# Substitutions in a nanobody against a Chitinophagaceae DUF6984 protein

Target, a DUF6984 domain-containing protein: MARPIKEEERALIAYLLTKVKDGQRYAIPDDVESLGEAGIQFTQKGEHAADLVEAEYTDSDGRAVFITLTANDAGALYELDLWKVDFSRLQSYPTPGEIRFEE

Starting nanobody: QWQLVESGGGLVQAGGSLRLSCTASGFTIGNAPVGWYRQTAGNEREWVAFILKTDSTRYADSVKGRFTISRDNAKNTVYLQMNSLKPEDTAVYYCAARERGLGSPRTYWGQGTPVTVSS

The site combined hydrophobic target residues F66, W83, V85 and F87 with acidic ones such as D51 and E56. The binder met it with all three CDRs and framework residues Y37, W47 and W109. Numbering is sequential along each chain, not an antibody scheme. Every structure and binding outcome was computed, and none was measured.

## L102R

Binder L102, in CDR3, only grazed target E79. Versus the starting design, the mutant was predicted to bind about equally well, and it was not kept. R102 hydrogen-bonded to the target G46 backbone, but packing lost elsewhere may have offset this.

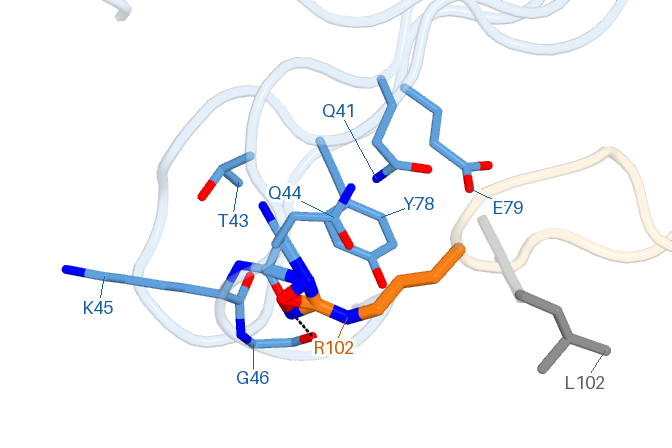
L102R near target Q41, G46 and E79, with the old side chain gray, the new one orange and target residues blue. Each close-up shows one of several predicted models, with close polar atoms joined by dashes; the discussion ignores those that don't recur across predictions.

## D55G and R98V

Binder D55, in CDR2, had no steady contact, while R98, in CDR3, lay against target W83. The pair left the binder with tighter predicted binding and was carried forward. In a shifted pose, V98 touched target W83 and F87, while G55 stayed unengaged. Valine plausibly suited these aromatic rings, though neither substitution was tested alone.

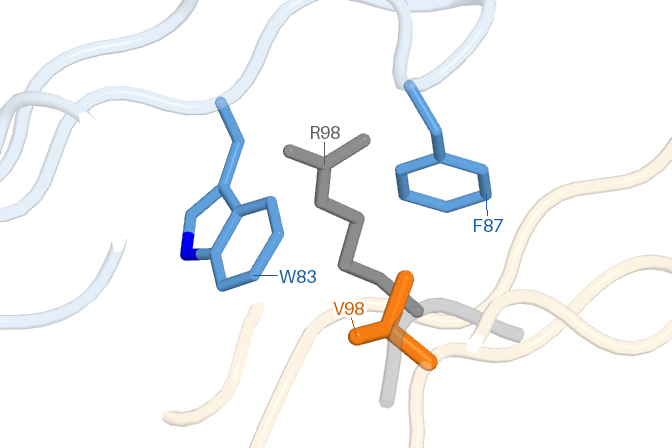
R98V beside target W83 and F87, with the old binder overlaid on the new pose.

## F50M, R58F and R100I

In CDR2, binder F50 touched target F66, K84, V85 and F87, while R58 touched target F66 and formed salt bridges with E54 and E102. In CDR3, R100 paired with target D81 and touched L35 and W83.

Modelled binding was stronger than for the best design so far, and all three were kept. The pose moved: M50 met target F66, I100 met D81 and W83, and F58 lay across A55, E56, F66, F101 and E102. Broad nonpolar packing may have outweighed the lost salt bridges, but individual contributions were unresolved.

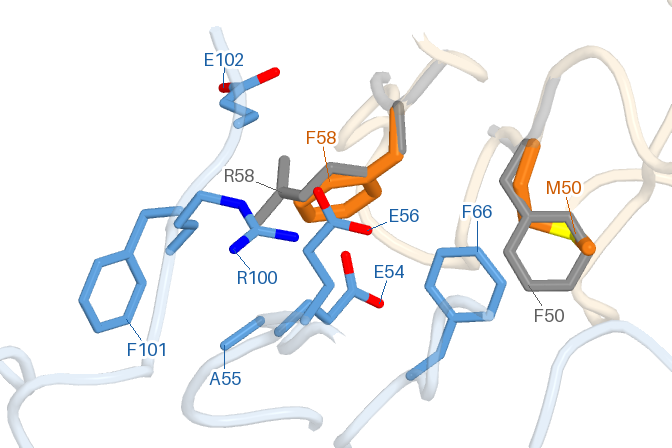
R58F and F50M near target F66, F101 and E102, with the old binder overlaid on the new pose.

## I100S, P105W and T107M

In CDR3, I100 contacted target D81 and W83, P105 brushed W83 and F87, and T107 rested on F87. The mutant was predicted to lose much affinity and was dropped. No reliable pose emerged; the bulky tryptophan may have disturbed the loop.

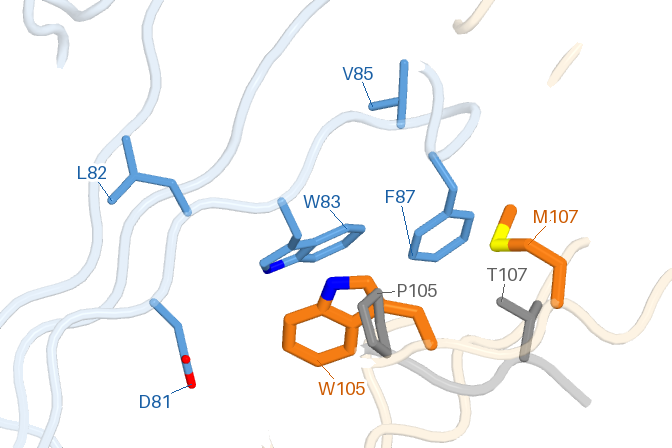
P105W and T107M near target W83, V85 and F87.

## S56D

Binder S56, in CDR2, hydrogen-bonded to target E54 and lay against E54 and E102. Versus the best design so far, the mutant was predicted to be a far weaker binder. D56 sat close to both glutamates, suggesting that repulsion had replaced a useful hydrogen bond.

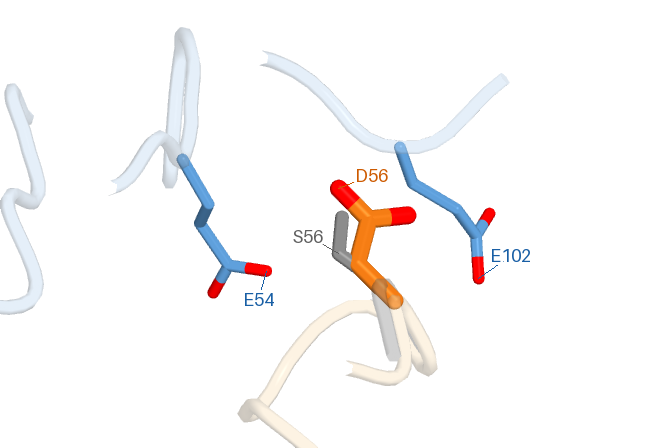
S56D beside target E54 and E102.

## M50I, K53R and S56R

In CDR2, M50 touched target F66, K53 paired with D51, and both S56 and the K53 backbone bonded to target E54. The substitutions left predicted binding far weaker. Without a dependable pose, the loss could not be traced to any contact.

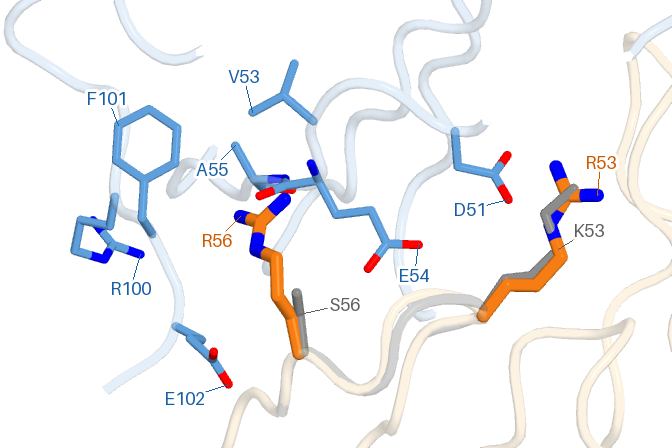
S56R and K53R near target D51, E54 and E102, with the mutant overlaid on the earlier pose.

## F58N, L102R and G103S

Binder F58 covered the patch around target F66 and F101, while in CDR3, L102 touched target L35 and G103 shared a backbone hydrogen bond with G36. Computed binding fell far below that of the best design so far. The pose was uncertain. Losing the aromatic ring was a plausible cause, though not isolated.

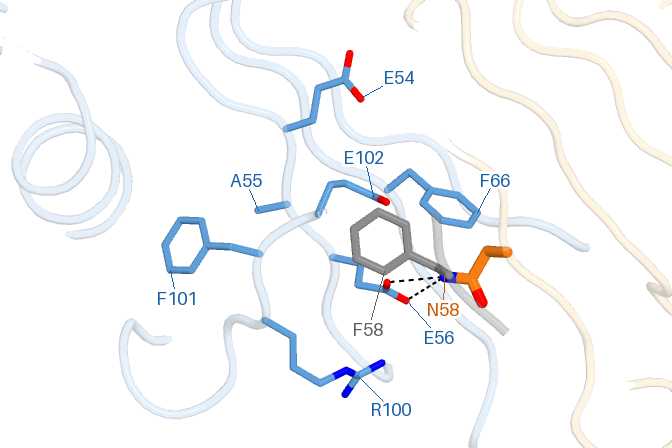
F58N near target E56, F66 and F101.

## I100K

Binder I100 lay against target D81 and W83. The mutant was expected to lose a great deal of affinity. K100 formed salt bridges with target E79 and D81, but the pose shifted and binder K53 lost its bonds to target D51 and E54. The new charge pairs apparently came at the expense of CDR2 anchoring.

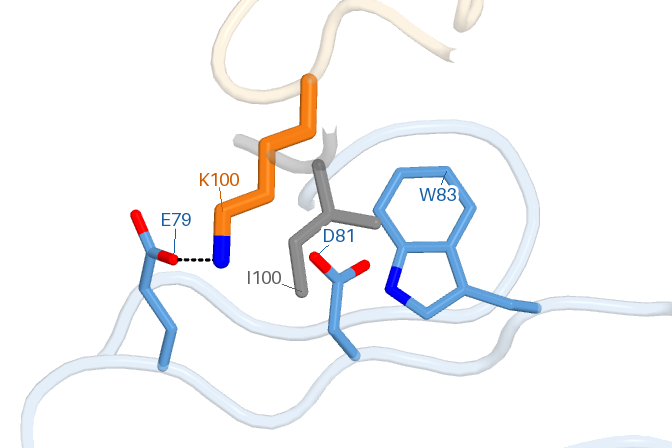
I100K beside target E79, D81 and W83.

## S56T

Binder S56 sat against target E54 and E102. Versus the best design so far, the threonine mutant was modelled as much weaker. T56 kept the hydrogen bond to E54 but no longer packed against it. The extra methyl may have fitted poorly, although this small contact change hardly explained the loss.

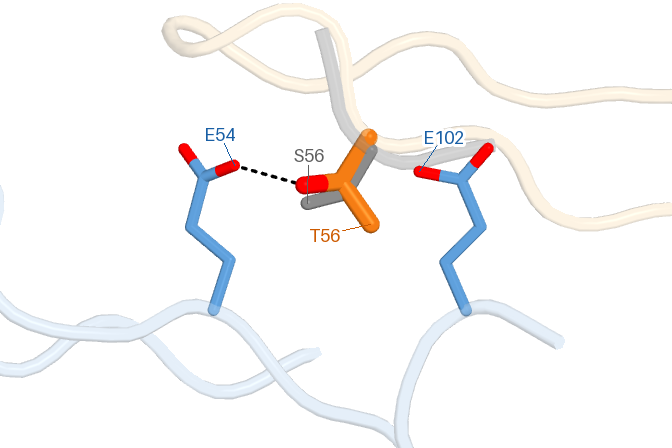
S56T beside target E54 and E102.

## L52V

Binder L52, in CDR2, contacted target E54, F66 and W83. L52V left the binder holding the target far less tightly in the prediction. No trustworthy pose remained. Valine, shorter and branched nearer the backbone, perhaps could not reproduce leucine's fit.

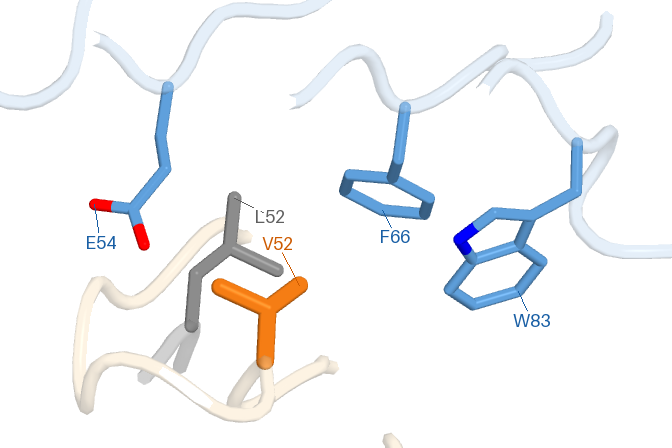
L52V near target E54, F66 and W83.

## S56K

Binder S56 hydrogen-bonded to target E54, next to E102. With lysine, computed binding was far weaker than for the best design so far. The binder could not be placed reliably. Alongside aspartate and threonine, this suggested that serine's small size mattered more than complementary charge.

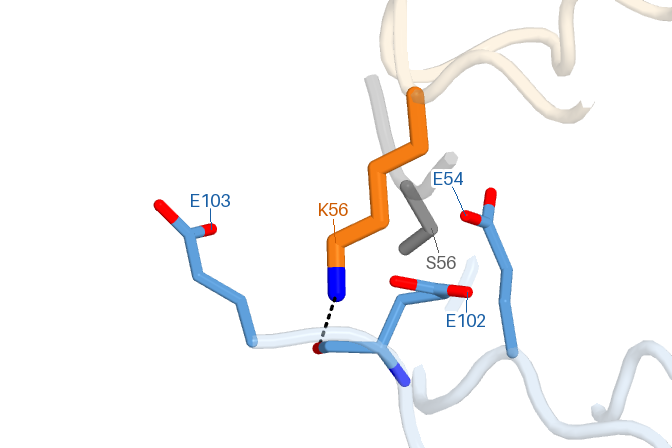
S56K near target E54, E102 and E103.

## M50L, S56F and Y59R

In CDR2, M50 touched target F66, S56 touched E54 and E102, and Y59 had no lasting contact. The mutant was predicted to lose affinity sharply. Its pose was unresolved. Crowding at position 56 would match the single mutants, but the other substitutions could have contributed.

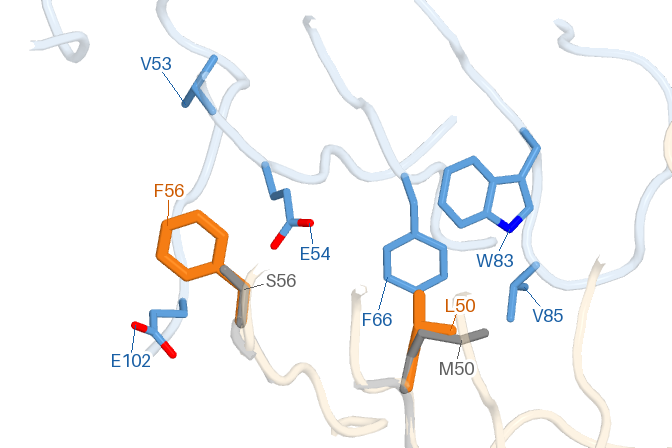
S56F and M50L near target E54, F66 and E102, with the mutant overlaid on the earlier pose.

## G101L and P105V

In CDR3, G101 skimmed target L35, E79 and D81, and P105 skimmed W83 and F87. Versus the best design so far, this was a far weaker predicted binder. V105 met target W83 and L101 grazed G36, but the pose shifted and binder W47, M50 and L52 each lost a contact. Reshaping CDR3 may have unseated them.

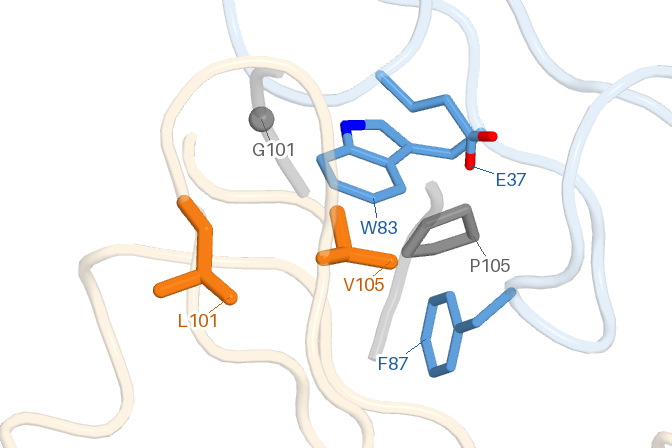
P105V and G101L near target E37, W83 and F87, with the old binder overlaid on the new pose.

## L52G

Binder L52 rested on target E54, F66 and W83. Glycine left modelled binding weaker, though less drastically than valine had. G52 only brushed E54, so the missing hydrophobic packing was the likely cost. The contacts did not explain why valine fared worse.

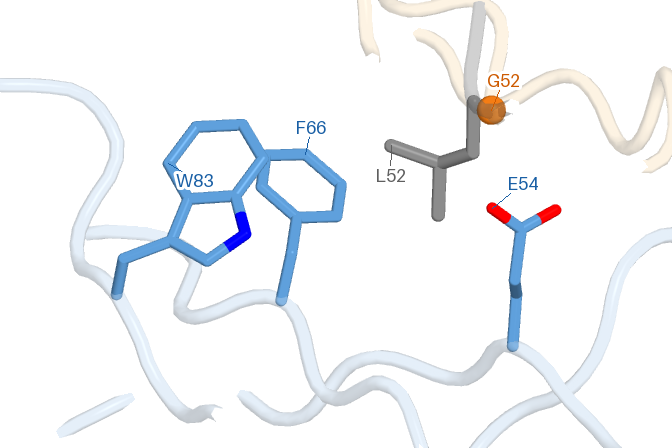
L52G near target E54, F66 and W83.

## T54G

Binder T54, in CDR2, touched target D51 and E54, bonding to E54 through both backbone and side chain. Predicted binding was stronger than for the best design so far, and T54G was carried forward. G54 kept the backbone bond, and new hydrogen bonds joined binder K53 to target H48, the S56 backbone to E54, and the T57 backbone to E102. Glycine probably let the loop settle more closely.

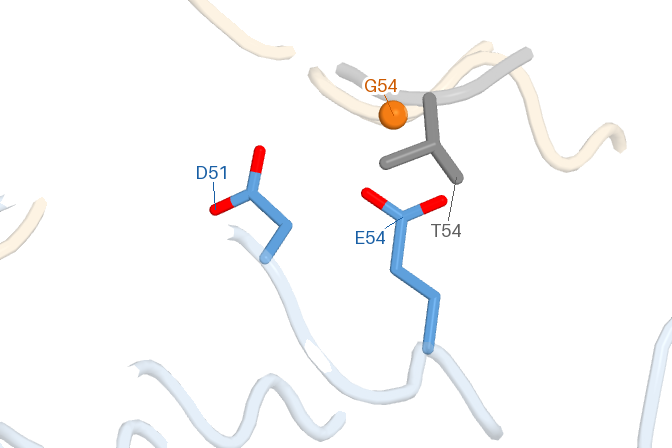
T54G beside target D51 and E54.

## T107V

Binder T107, in CDR3, leaned on target F87. The mutant was predicted to gain affinity and became the best design so far. V107 kept that contact, and framework W109 regained its own with F87. Swapping a hydroxyl for a methyl likely gave the ring a more hydrophobic seat.

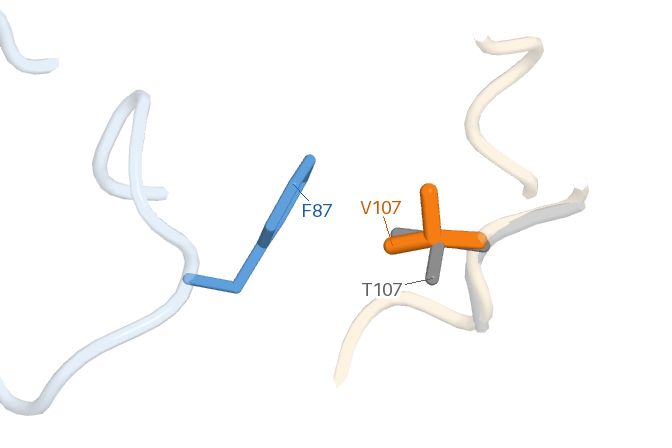
T107V beside target F87.

## L52R

Binder L52 now touched target E54 and F66. Versus the best design so far, the mutant was computed to be far weaker. R52 added a salt bridge to target E54 and a bond to the A55 backbone, but the pose moved. Binder W47 lost target A64 and F66, and K53 lost its backbone bond to E54, suggesting that arginine fitted only by displacing the interface.

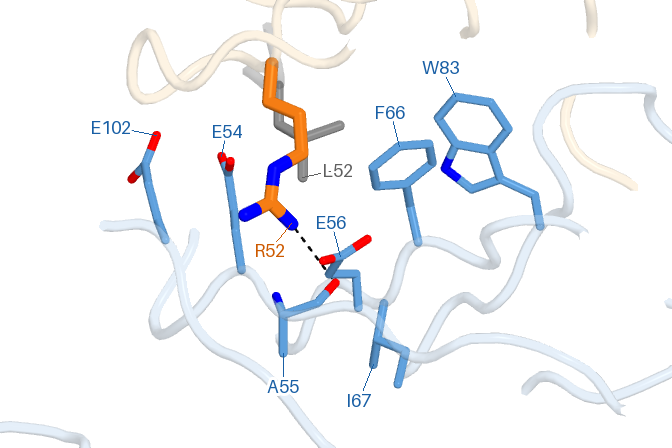
L52R near target E54, A55 and F66.

## I100A

Binder I100 contacted target D81 and W83. Alanine left predicted binding about as tight, and isoleucine was retained. A100 scarcely reached D81, implying that isoleucine's packing contributed little.

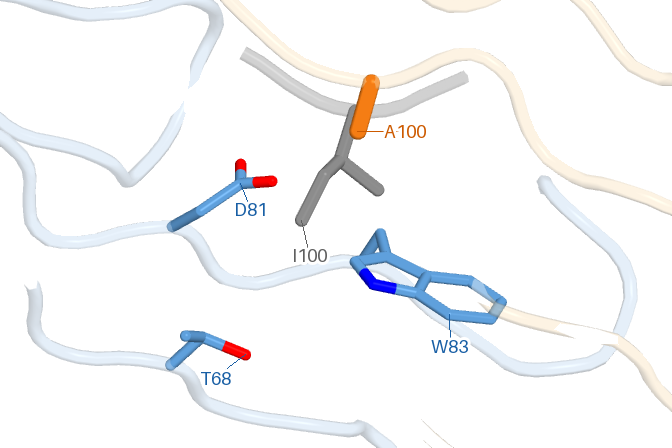
I100A near target T68, D81 and W83.

## G30S, G54S and G103L

Binder G30, in CDR1, had no steady partner, the G54 backbone bonded to target E54, and G103 skimmed target L35, G36 and E37. Modelled binding was far weaker than for the best design so far. S30 stayed unengaged and L103 peripheral. S54 added a hydrogen bond to target E54, while binder S56 lost its hold on that glutamate. The serines may have competed, though G54S was not tested alone.

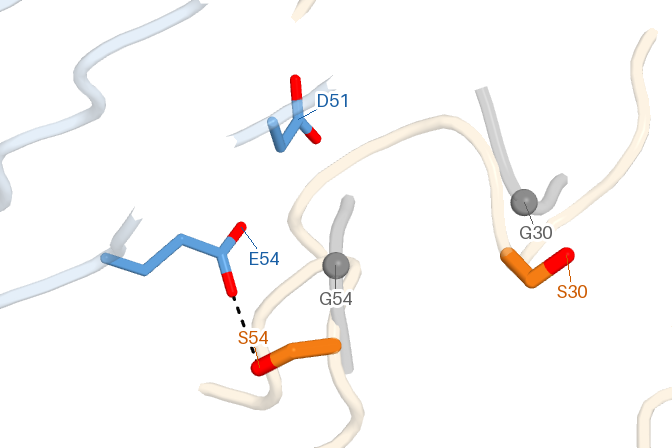
G54S and G30S, with target D51 and E54.

## The best design and what this target wants

The best design carried F50M, T54G, D55G, R58F, R98V, R100I and T107V. It had a confidently modelled interface and was predicted to bind far better than the start.

Its sequence: QWQLVESGGGLVQAGGSLRLSCTASGFTIGNAPVGWYRQTAGNEREWVAMILKGGSTFYADSVKGRFTISRDNAKNTVYLQMNSLKPEDTAVYYCAAVEIGLGSPRVYWGQGTPVTVSS

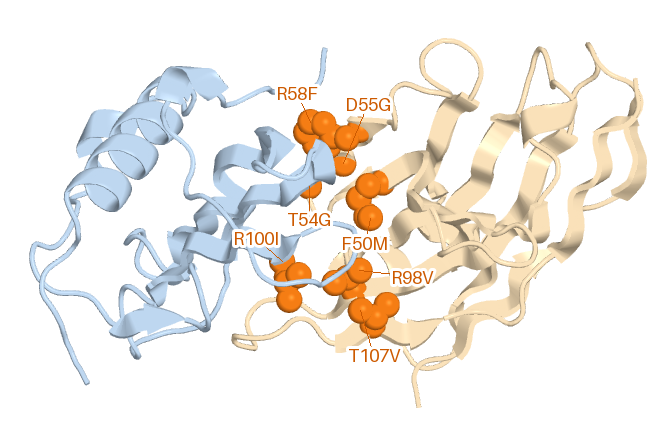
The whole final complex, with the target pale blue, the binder pale orange and side chains that differ from the start as orange spheres.

The predictions favored nonpolar cover for the target's aromatic residues. Binder W47, M50, L52 and F58 surrounded target F66, binder P33, M50 and V98 met target W83, and binder Y37, V98, V107 and W109 gathered at target F87. Single substitutions supported leucine at 52 and valine at 107, whereas M50, F58 and V98 arrived only in combinations.

Facing target D51, E54 and E102, the predictions favored a compact, hydrogen-bonding CDR2, with lysine at 53, glycine at 54, serine at 56 and threonine at 57. Binder position 100 accepted isoleucine or alanine.

They disfavored enlarging binder S56, replacing L52, and the combinations that added bulk to CDR3. They also argued against adding positive charge simply because the target is acidic: L52R and I100K both made new salt bridges, yet shifted the pose and greatly weakened predicted binding.